The site on this SnoaL-like domain-containing protein from Bacteroidota posed a problem of mixed chemistry. Valine, isoleucine and leucine on its strands formed a greasy patch with nearby aromatic rings, while the surrounding loops presented acidic side chains and exposed backbone. A binder had to cover the hydrocarbon without stranding polar groups away from water or a partner.

Target sequence: MAEPFRQYNLKSSIMKDQTKLPATISELVAAQNNYNSTAFAALFTDDAVVHDEGKQHTGIPAIRRWNEAANEKYRTKLETVHFSGDEHEGVLQVLVSGNFDGSPIRLHYNFTFEDSKIKTLKIS

Starting nanobody sequence: EVQLQASGGGLVQAGGSLRLSCAASGRTENVFIMAWFRQAPGKEREFVTAISLSEGYTSYTDSVKGRFTISRDNAKNTVYLEMNSLKPEDTAVYYCATSASPYLQSNPKPSDVDYWGQGTQVTVSS

The two are predicted to dock like this:
Amino acid sequence: MAEPFRQYNLKSSIMKDQTKLPATISELVAAQNNYNSTAFAALFTDDAVVHDEGKQHTGIPAIRRWNEAANEKYRTKLETVHFSGDEHEGVLQVLVSGNFDGSPIRLHYNFTFEDSKIKTLKIS
Amino acid sequence: EVQLQASGGGLVQAGGSLRLSCAASGRTENVFIMAWFRQAPGKEREFVTAISLSEGYTSYTDSVKGRFTISRDNAKNTVYLEMNSLKPEDTAVYYCATSASPYLQSNPKPSDVDYWGQGTQVTVSS
């Protein structure tokens, strides 16, 4: 007579990826989630470019205005899922919620960095 | 550059049905949303319906809810508009459109569109 094997009850849960974020990315997410466009834009280099919705926004004043307009339209908040990269480039996978149908959605923020500041950001 | 080829328009009697197609080509990897707009004679181009390509969520203007259905075939980079119970008021040029925004809006405006197709005429006779 065979004895049953011990079984563990594995509960399925959605676990946040606890990948350690670079400080710049952690600050970017915090600034976005507080709708602090000044703090958001300060994380970019003076010549940084944001590529969003087929348009480019170059330099800190333009990036701040872009973030202000986007926050007014969508009120997006970010939940980090995964970050992969190094001191030169990285991809942040986020769940984005906001004022739009089908919220939340999964997006990728594609970064390049210069001296720990964001040089480019492309949302895909 | 994204090119949009719309087809399937025509003349139909009130109560009839039509199916429009829109095939996208070019740099389609950055297209998040595809939509249909229409323009009746003497009127501004107005939103009809949109679909999120990644998630499949849809939005419809009130006047077409229950009669029109948007769908997608991502393998063919194509969206479809099934139009049933057509009314003379549906007479318009129908334009396929794309958005580079990932955020599906309930009432998008023509200024939110990234690329337009050439349009296909739908005429509904009484």

Residues are numbered sequentially along each chain, without an antibody numbering scheme. All structures and effects described here came from computational prediction, and none was measured.

In the starting model, the binder's CDR3 loop made most of the contacts. Its Tyr103 lay against the target's Tyr74, Thr76, Val96, Phe100, Ile105 and Leu107, and its Pro102 also rested on the last two. Binder Ser101 hydrogen-bonded to target Glu53 and Tyr74, and binder Leu104 made a backbone hydrogen bond with target Asp101. CDR1 and CDR2 supplied the flanking contacts. Each trial was made on the current lead, the best design up to that point, and compared with it.

## Trial 1: Position 30

Asn30→Glu, in the binder's CDR1, was a predicted gain for binding. The asparagine had only grazed the target's Lys122, and the glutamate did no more. A carboxylate can be attracted to a lysine at a distance, but no salt bridge appeared, so the contacts left the gain unexplained. Glu30 was carried forward.

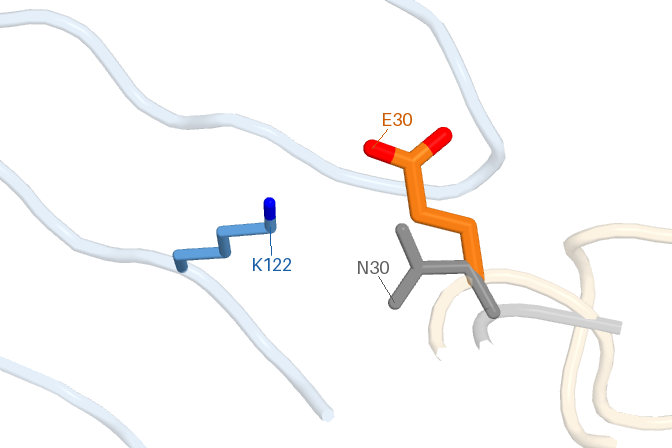
Asn30→Glu near target Lys122, with the old side chain in gray, the new one in orange and target residues in blue. Here and below, any dashes link polar atoms that lie close in one sampled model; only those that persist from model to model count as bonds in the text.

## Trial 2: Positions 100 and 101

Carrying Ala100→Thr and Ser101→Arg in CDR3, the binder was expected to bind the target far less readily. In the lead, both residues had rested against the target's Glu53, and the serine had hydrogen-bonded to it. The variant could not be placed on the target reliably.

Arginine might seem a natural partner for glutamate, but it needs much more room than serine, and threonine adds a branch next to the backbone. Either could have disturbed the fit. Neither was kept.

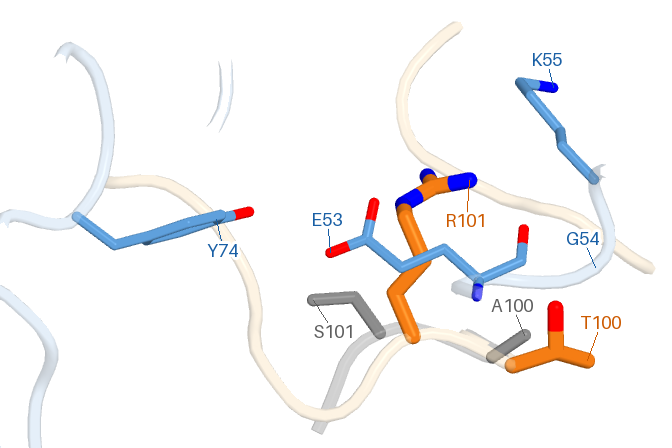
Ala100→Thr and Ser101→Arg laid onto the earlier design's pose, with target Glu53, Gly54, Lys55 and Tyr74.

## Trial 3: Position 55

With Glu55→Asn in CDR2, the binder was predicted to grip the target better. The glutamate had lain against the target's Ile105 and hydrogen-bonded to the backbone of Arg106. The asparagine bonded instead to the backbone of target Gly102. A shorter, neutral side chain may have suited this spot because it avoided holding a charge against hydrocarbon. Asn55 joined the current lead.

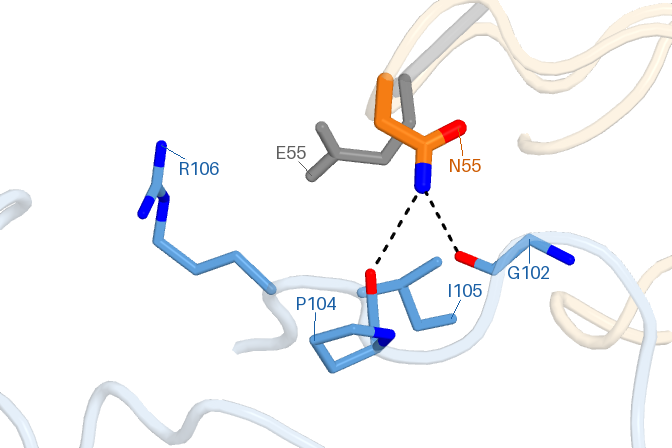
Glu55→Asn beside target Gly102, Pro104, Ile105 and Arg106.

## Trial 4: Position 100

Ala100→Lys, in CDR3, was a large loss for predicted binding. The alanine had sat against the target's Glu53, whereas the lysine variant had no dependable modelled position on the target. An opposite charge nearby was evidently not enough. Lysine is flexible and costly to take out of water, which may have outweighed any attraction. The lead kept its alanine.

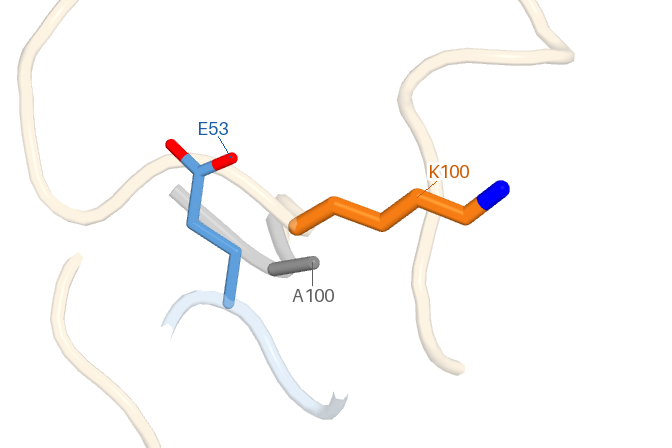
Ala100→Lys laid onto the earlier design's pose, next to target Glu53.

## Trial 5: Position 55

After Asn55→Ser in CDR2, the binder was expected to bind about as before. The serine gave up the hydrogen bond to the target's Gly102 backbone and found no lasting contact. Binder Ser101 also lost its bond to target Tyr74.

Since serine did about as well as asparagine, the earlier gain here probably owed more to removing glutamate than to forming a particular hydrogen bond. Asn55 stayed.

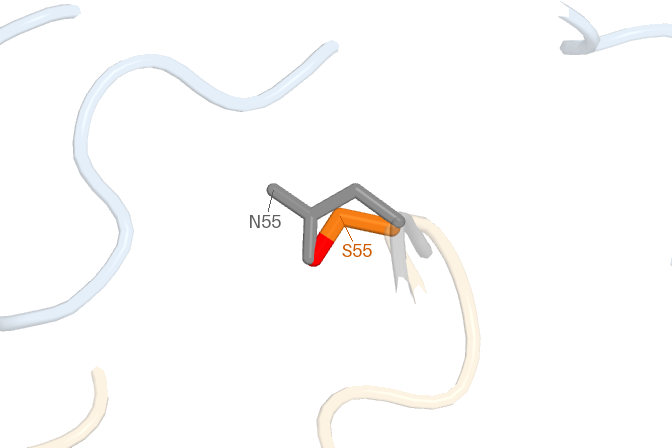
Asn55→Ser, with the old binder laid onto the new pose and no target residue close enough to be drawn.

## Trial 6: Position 57

With Tyr57→Leu in CDR2, the modelled grip on the target was far worse. The tyrosine had covered the target's Asp101 and Gly102, but the leucine met only Asp101. The binder shifted, and its Asn55 lost the bond to the Gly102 backbone. Glycine leaves its peptide groups exposed, offering a surface that a flat ring can probably cover better than a branched aliphatic group. Tyr57 was retained.

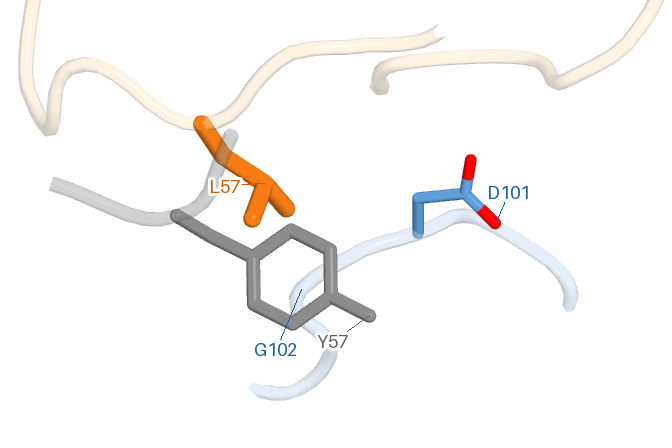
Tyr57→Leu against target Asp101 and Gly102.

## Trial 7: Positions 52, 102 and 104

Ser52→Asn in CDR2, together with Pro102→Arg and Leu104→Phe in CDR3, was a large predicted loss for binding. Binder position 52 had no persistent contact in either form, and Phe104 preserved the leucine's packing and backbone bond with target Asp101. Proline had rested on target Leu107. Arginine kept that contact and added a salt bridge to target Asp52, packing and a backbone hydrogen bond at Ile123, and a bond from its own backbone to Glu53.

The binder moved, however. Its Glu30 gained a bond to the target's Gly54 backbone, but its Phe32 left Leu107, and its Asn55 and Ser101 lost their bonds to Gly102 and Glu53. Replacing a rigid proline may have unsettled the loop, though no single mutation could be blamed. The new contacts had not made a better interface, and all three mutations were dropped.

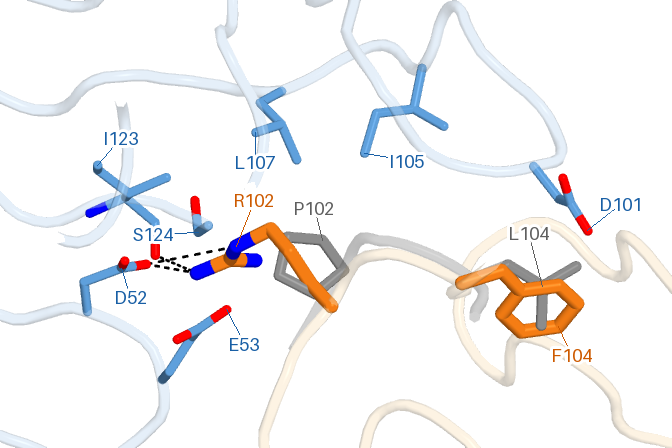
Pro102→Arg and Leu104→Phe among target Asp52, Glu53, Asp101, Ile105, Leu107, Ile123 and Ser124.

## Trial 8: Positions 100 and 105

Bearing Ala100→Phe and Gln105→Pro in CDR3, the binder was predicted to bind more readily. Its new phenylalanine lay against the target's Glu53, as the alanine had. The glutamine had brushed target Tyr74, Asn99, Phe100 and Asp101, while the proline skimmed only Asp101.

The ring may have covered more of the glutamate's aliphatic stem, and the proline may have stiffened the loop, but their contributions could not be separated. The fit of so large a ring suggested that bulk alone had not been lysine's problem at position 100. Both mutations entered the lead.

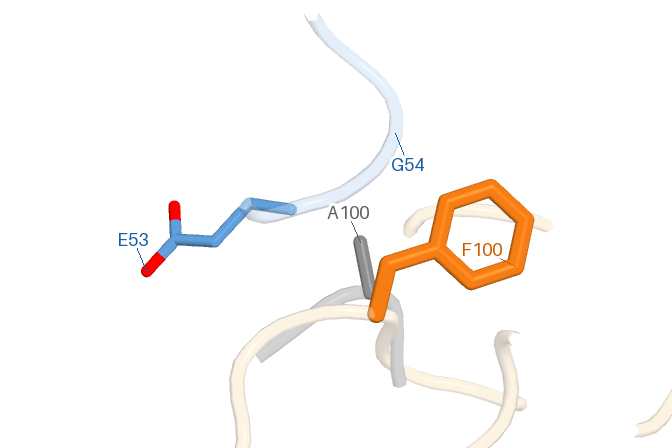
Ala100→Phe beside target Glu53 and Gly54.

## Trial 9: Position 112

With Asp112→Glu in CDR3, the predicted grip was about the same. The aspartate had formed a salt bridge with the target's Lys73 in the starting model, but it had no stable contact in the current lead. Glutamate, with the same charge and one more methylene, made none either. Asp112 remained.

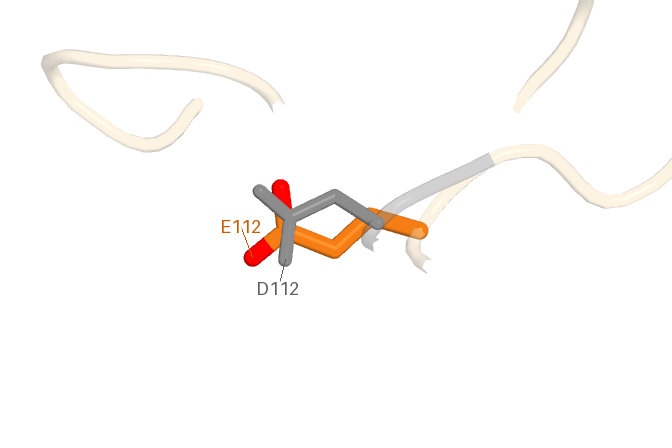
Asp112→Glu, with no target residue close enough to be drawn.

## Trial 10: Position 57

Tyr57→Ser, in CDR2, was a loss for computed binding. Where the ring had spanned the target's Asp101 and Gly102, serine only just reached Gly102. A hydroxyl alone did not replace tyrosine, which again pointed to the value of a broad, flat surface. The loss was milder than leucine's, although the two were tested on different leads. Tyr57 stayed in place.

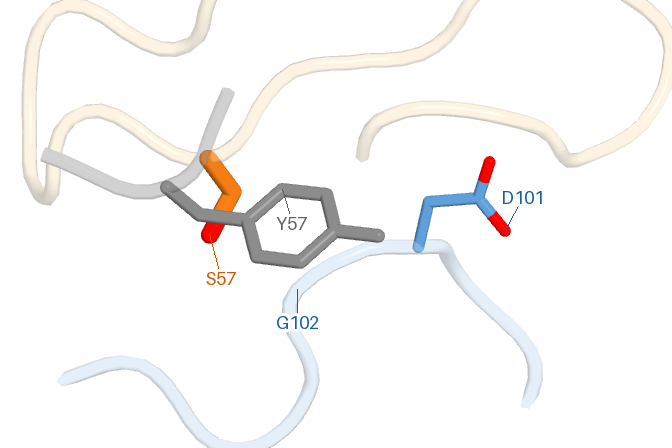
Tyr57→Ser near target Asp101 and Gly102.

## Trial 11: Positions 30, 52 and 54

Given Glu30→Leu in CDR1 and Ser52→Asn and Ser54→Ile in CDR2, the binder was expected to bind more readily. Leu30 settled against the target's Gly54, which the glutamate had scarcely reached. Binder position 52 remained at the fringe of target Ile105. Ser54 had rested on Ile105, whereas the isoleucine made only glancing contact with Ile105, Arg106 and Leu107.

Elsewhere, binder Phe32 lost its contact with target Leu107, Asn55 lost a bond it had been making to the Pro104 backbone, and Ser101 lost its bond to Glu53. Added apolar surface might have compensated, but the contacts explained the gain only partly and singled out no mutation. All three were carried forward.

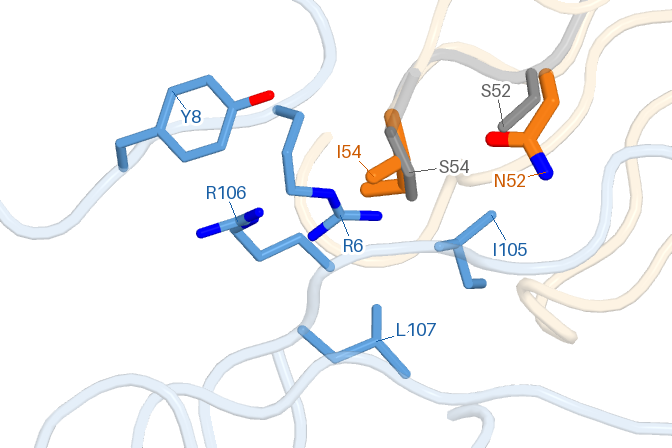
Ser52→Asn and Ser54→Ile, with target Arg6, Tyr8, Ile105, Arg106 and Leu107.

## Trial 12: Positions 54 and 57

With Ile54→Leu and Tyr57→Phe in CDR2, the binder was modelled as gripping about equally well. Leucine skimmed the same target strand as isoleucine, and phenylalanine covered target Asp101 and Gly102 as tyrosine had. Binder Ser101 regained packing against target Glu53. Set beside the leucine and serine variants at position 57, this suggested that the ring mattered there and the hydroxyl was dispensable. The lead was unchanged.

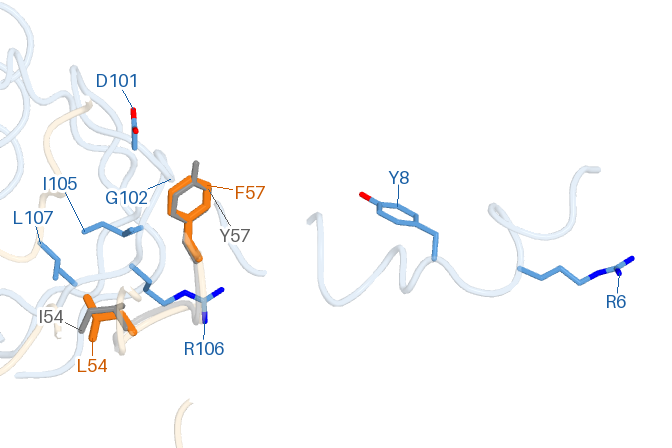
Ile54→Leu and Tyr57→Phe, with target Arg6, Tyr8, Asp101, Gly102 and Ile105 to Leu107.

## Trial 13: Position 54

Ile54→Leu alone was predicted to be binding-neutral. The binder's leucine now lay firmly against the target's Ile105, and Ser101 again met target Glu53, without apparent benefit. Position 54 seemed indifferent to where the side chain branched. This also made it unlikely that the previous trial had concealed two opposing effects. Ile54 was kept.

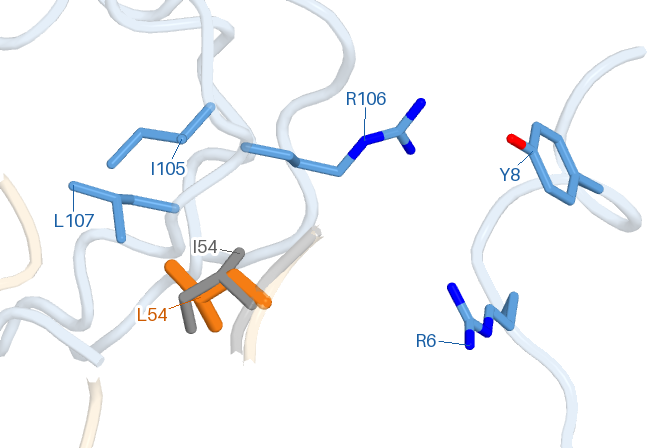
Ile54→Leu near target Arg6, Tyr8, Ile105, Arg106 and Leu107.

## Trial 14: Position 52

After Asn52→Asp in CDR2, the binder was expected to bind far less readily. The asparagine had been only marginally in contact with the target's Ile105, yet the aspartate variant yielded no trustworthy complex. The two side chains are nearly the same size, so the likelier cause was a negative charge beside an apolar patch, or the loss of an amide donor that supported the loop. Asn52 was retained.

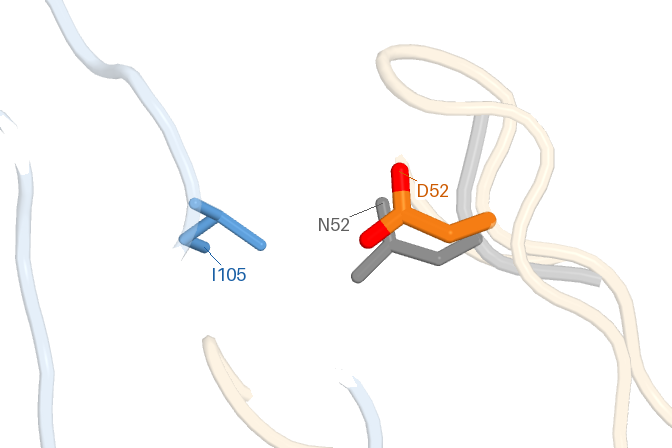
Asn52→Asp laid onto the earlier design's pose, beside target Ile105.

## Trial 15: Positions 30 and 100

With Leu30→Ser in CDR1 and Phe100→Gln in CDR3, the predicted grip was worse. Serine did not maintain the leucine's contact with the target's Gly54, while glutamine still lay against target Glu53. Both mutations replaced apolar surface with polar groups along the same target loop. That may have accounted for the loss, though the share of each was unknown. Neither was adopted.

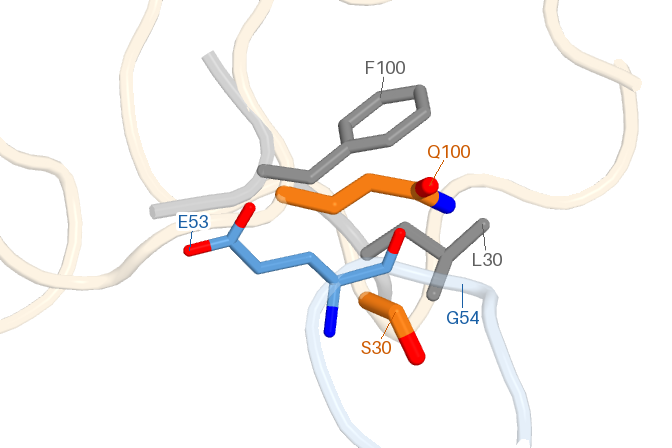
Leu30→Ser and Phe100→Gln beside target Glu53 and Gly54.

## What the site favored

The best design overall was the lead from trial 11, which differed from the start by Asn30→Leu, Ser52→Asn, Ser54→Ile, Glu55→Asn, Ala100→Phe and Gln105→Pro. It was predicted to bind far better than the starting nanobody, and its interface was modelled with confidence.

Final sequence: EVQLQASGGGLVQAGGSLRLSCAASGRTELVFIMAWFRQAPGKEREFVTAINLINGYTSYTDSVKGRFTISRDNAKNTVYLEMNSLKPEDTAVYYCATSFSPYLPSNPKPSDVDYWGQGTQVTVSS

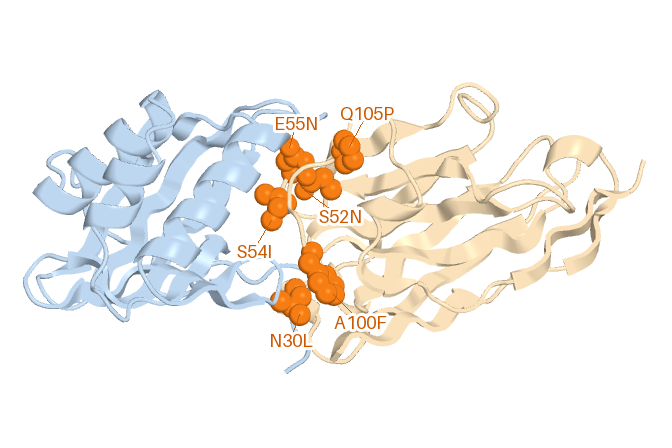
The final complex, with the target in pale blue, the binder in pale orange and the side chains that differ from the start as orange spheres.

The predictions favored a core in which binder Pro102 and Tyr103 covered the target's apolar patch around Ile105 and Leu107. On either side, binder Ser101 bonded to target Tyr74, and the backbone of Leu104 paired with target Asp101. Binder Phe32 rested on target Ser124. Tyr103 and Phe32 were never mutated, so their roles were inferred from contacts alone.

Around that core, the clearest preference was for an aromatic ring at binder position 57, over target Asp101 and Gly102. Position 55 did best with a small neutral polar residue, and position 54 accepted isoleucine or leucine. Leu30 and Phe100 against the target's Glu53–Gly54 loop, along with Pro105 in CDR3, were favored as parts of combined changes.

The predictions argued against leucine or serine at binder position 57, and against charge at several close approaches: aspartate at 52, glutamate at 55 and lysine at 100. Arginine at 101 or 102 appeared only in combinations that fared much worse. Despite its acidic loops, the modelled site favored flat, apolar and neutral side chains over attempts to pair its charges.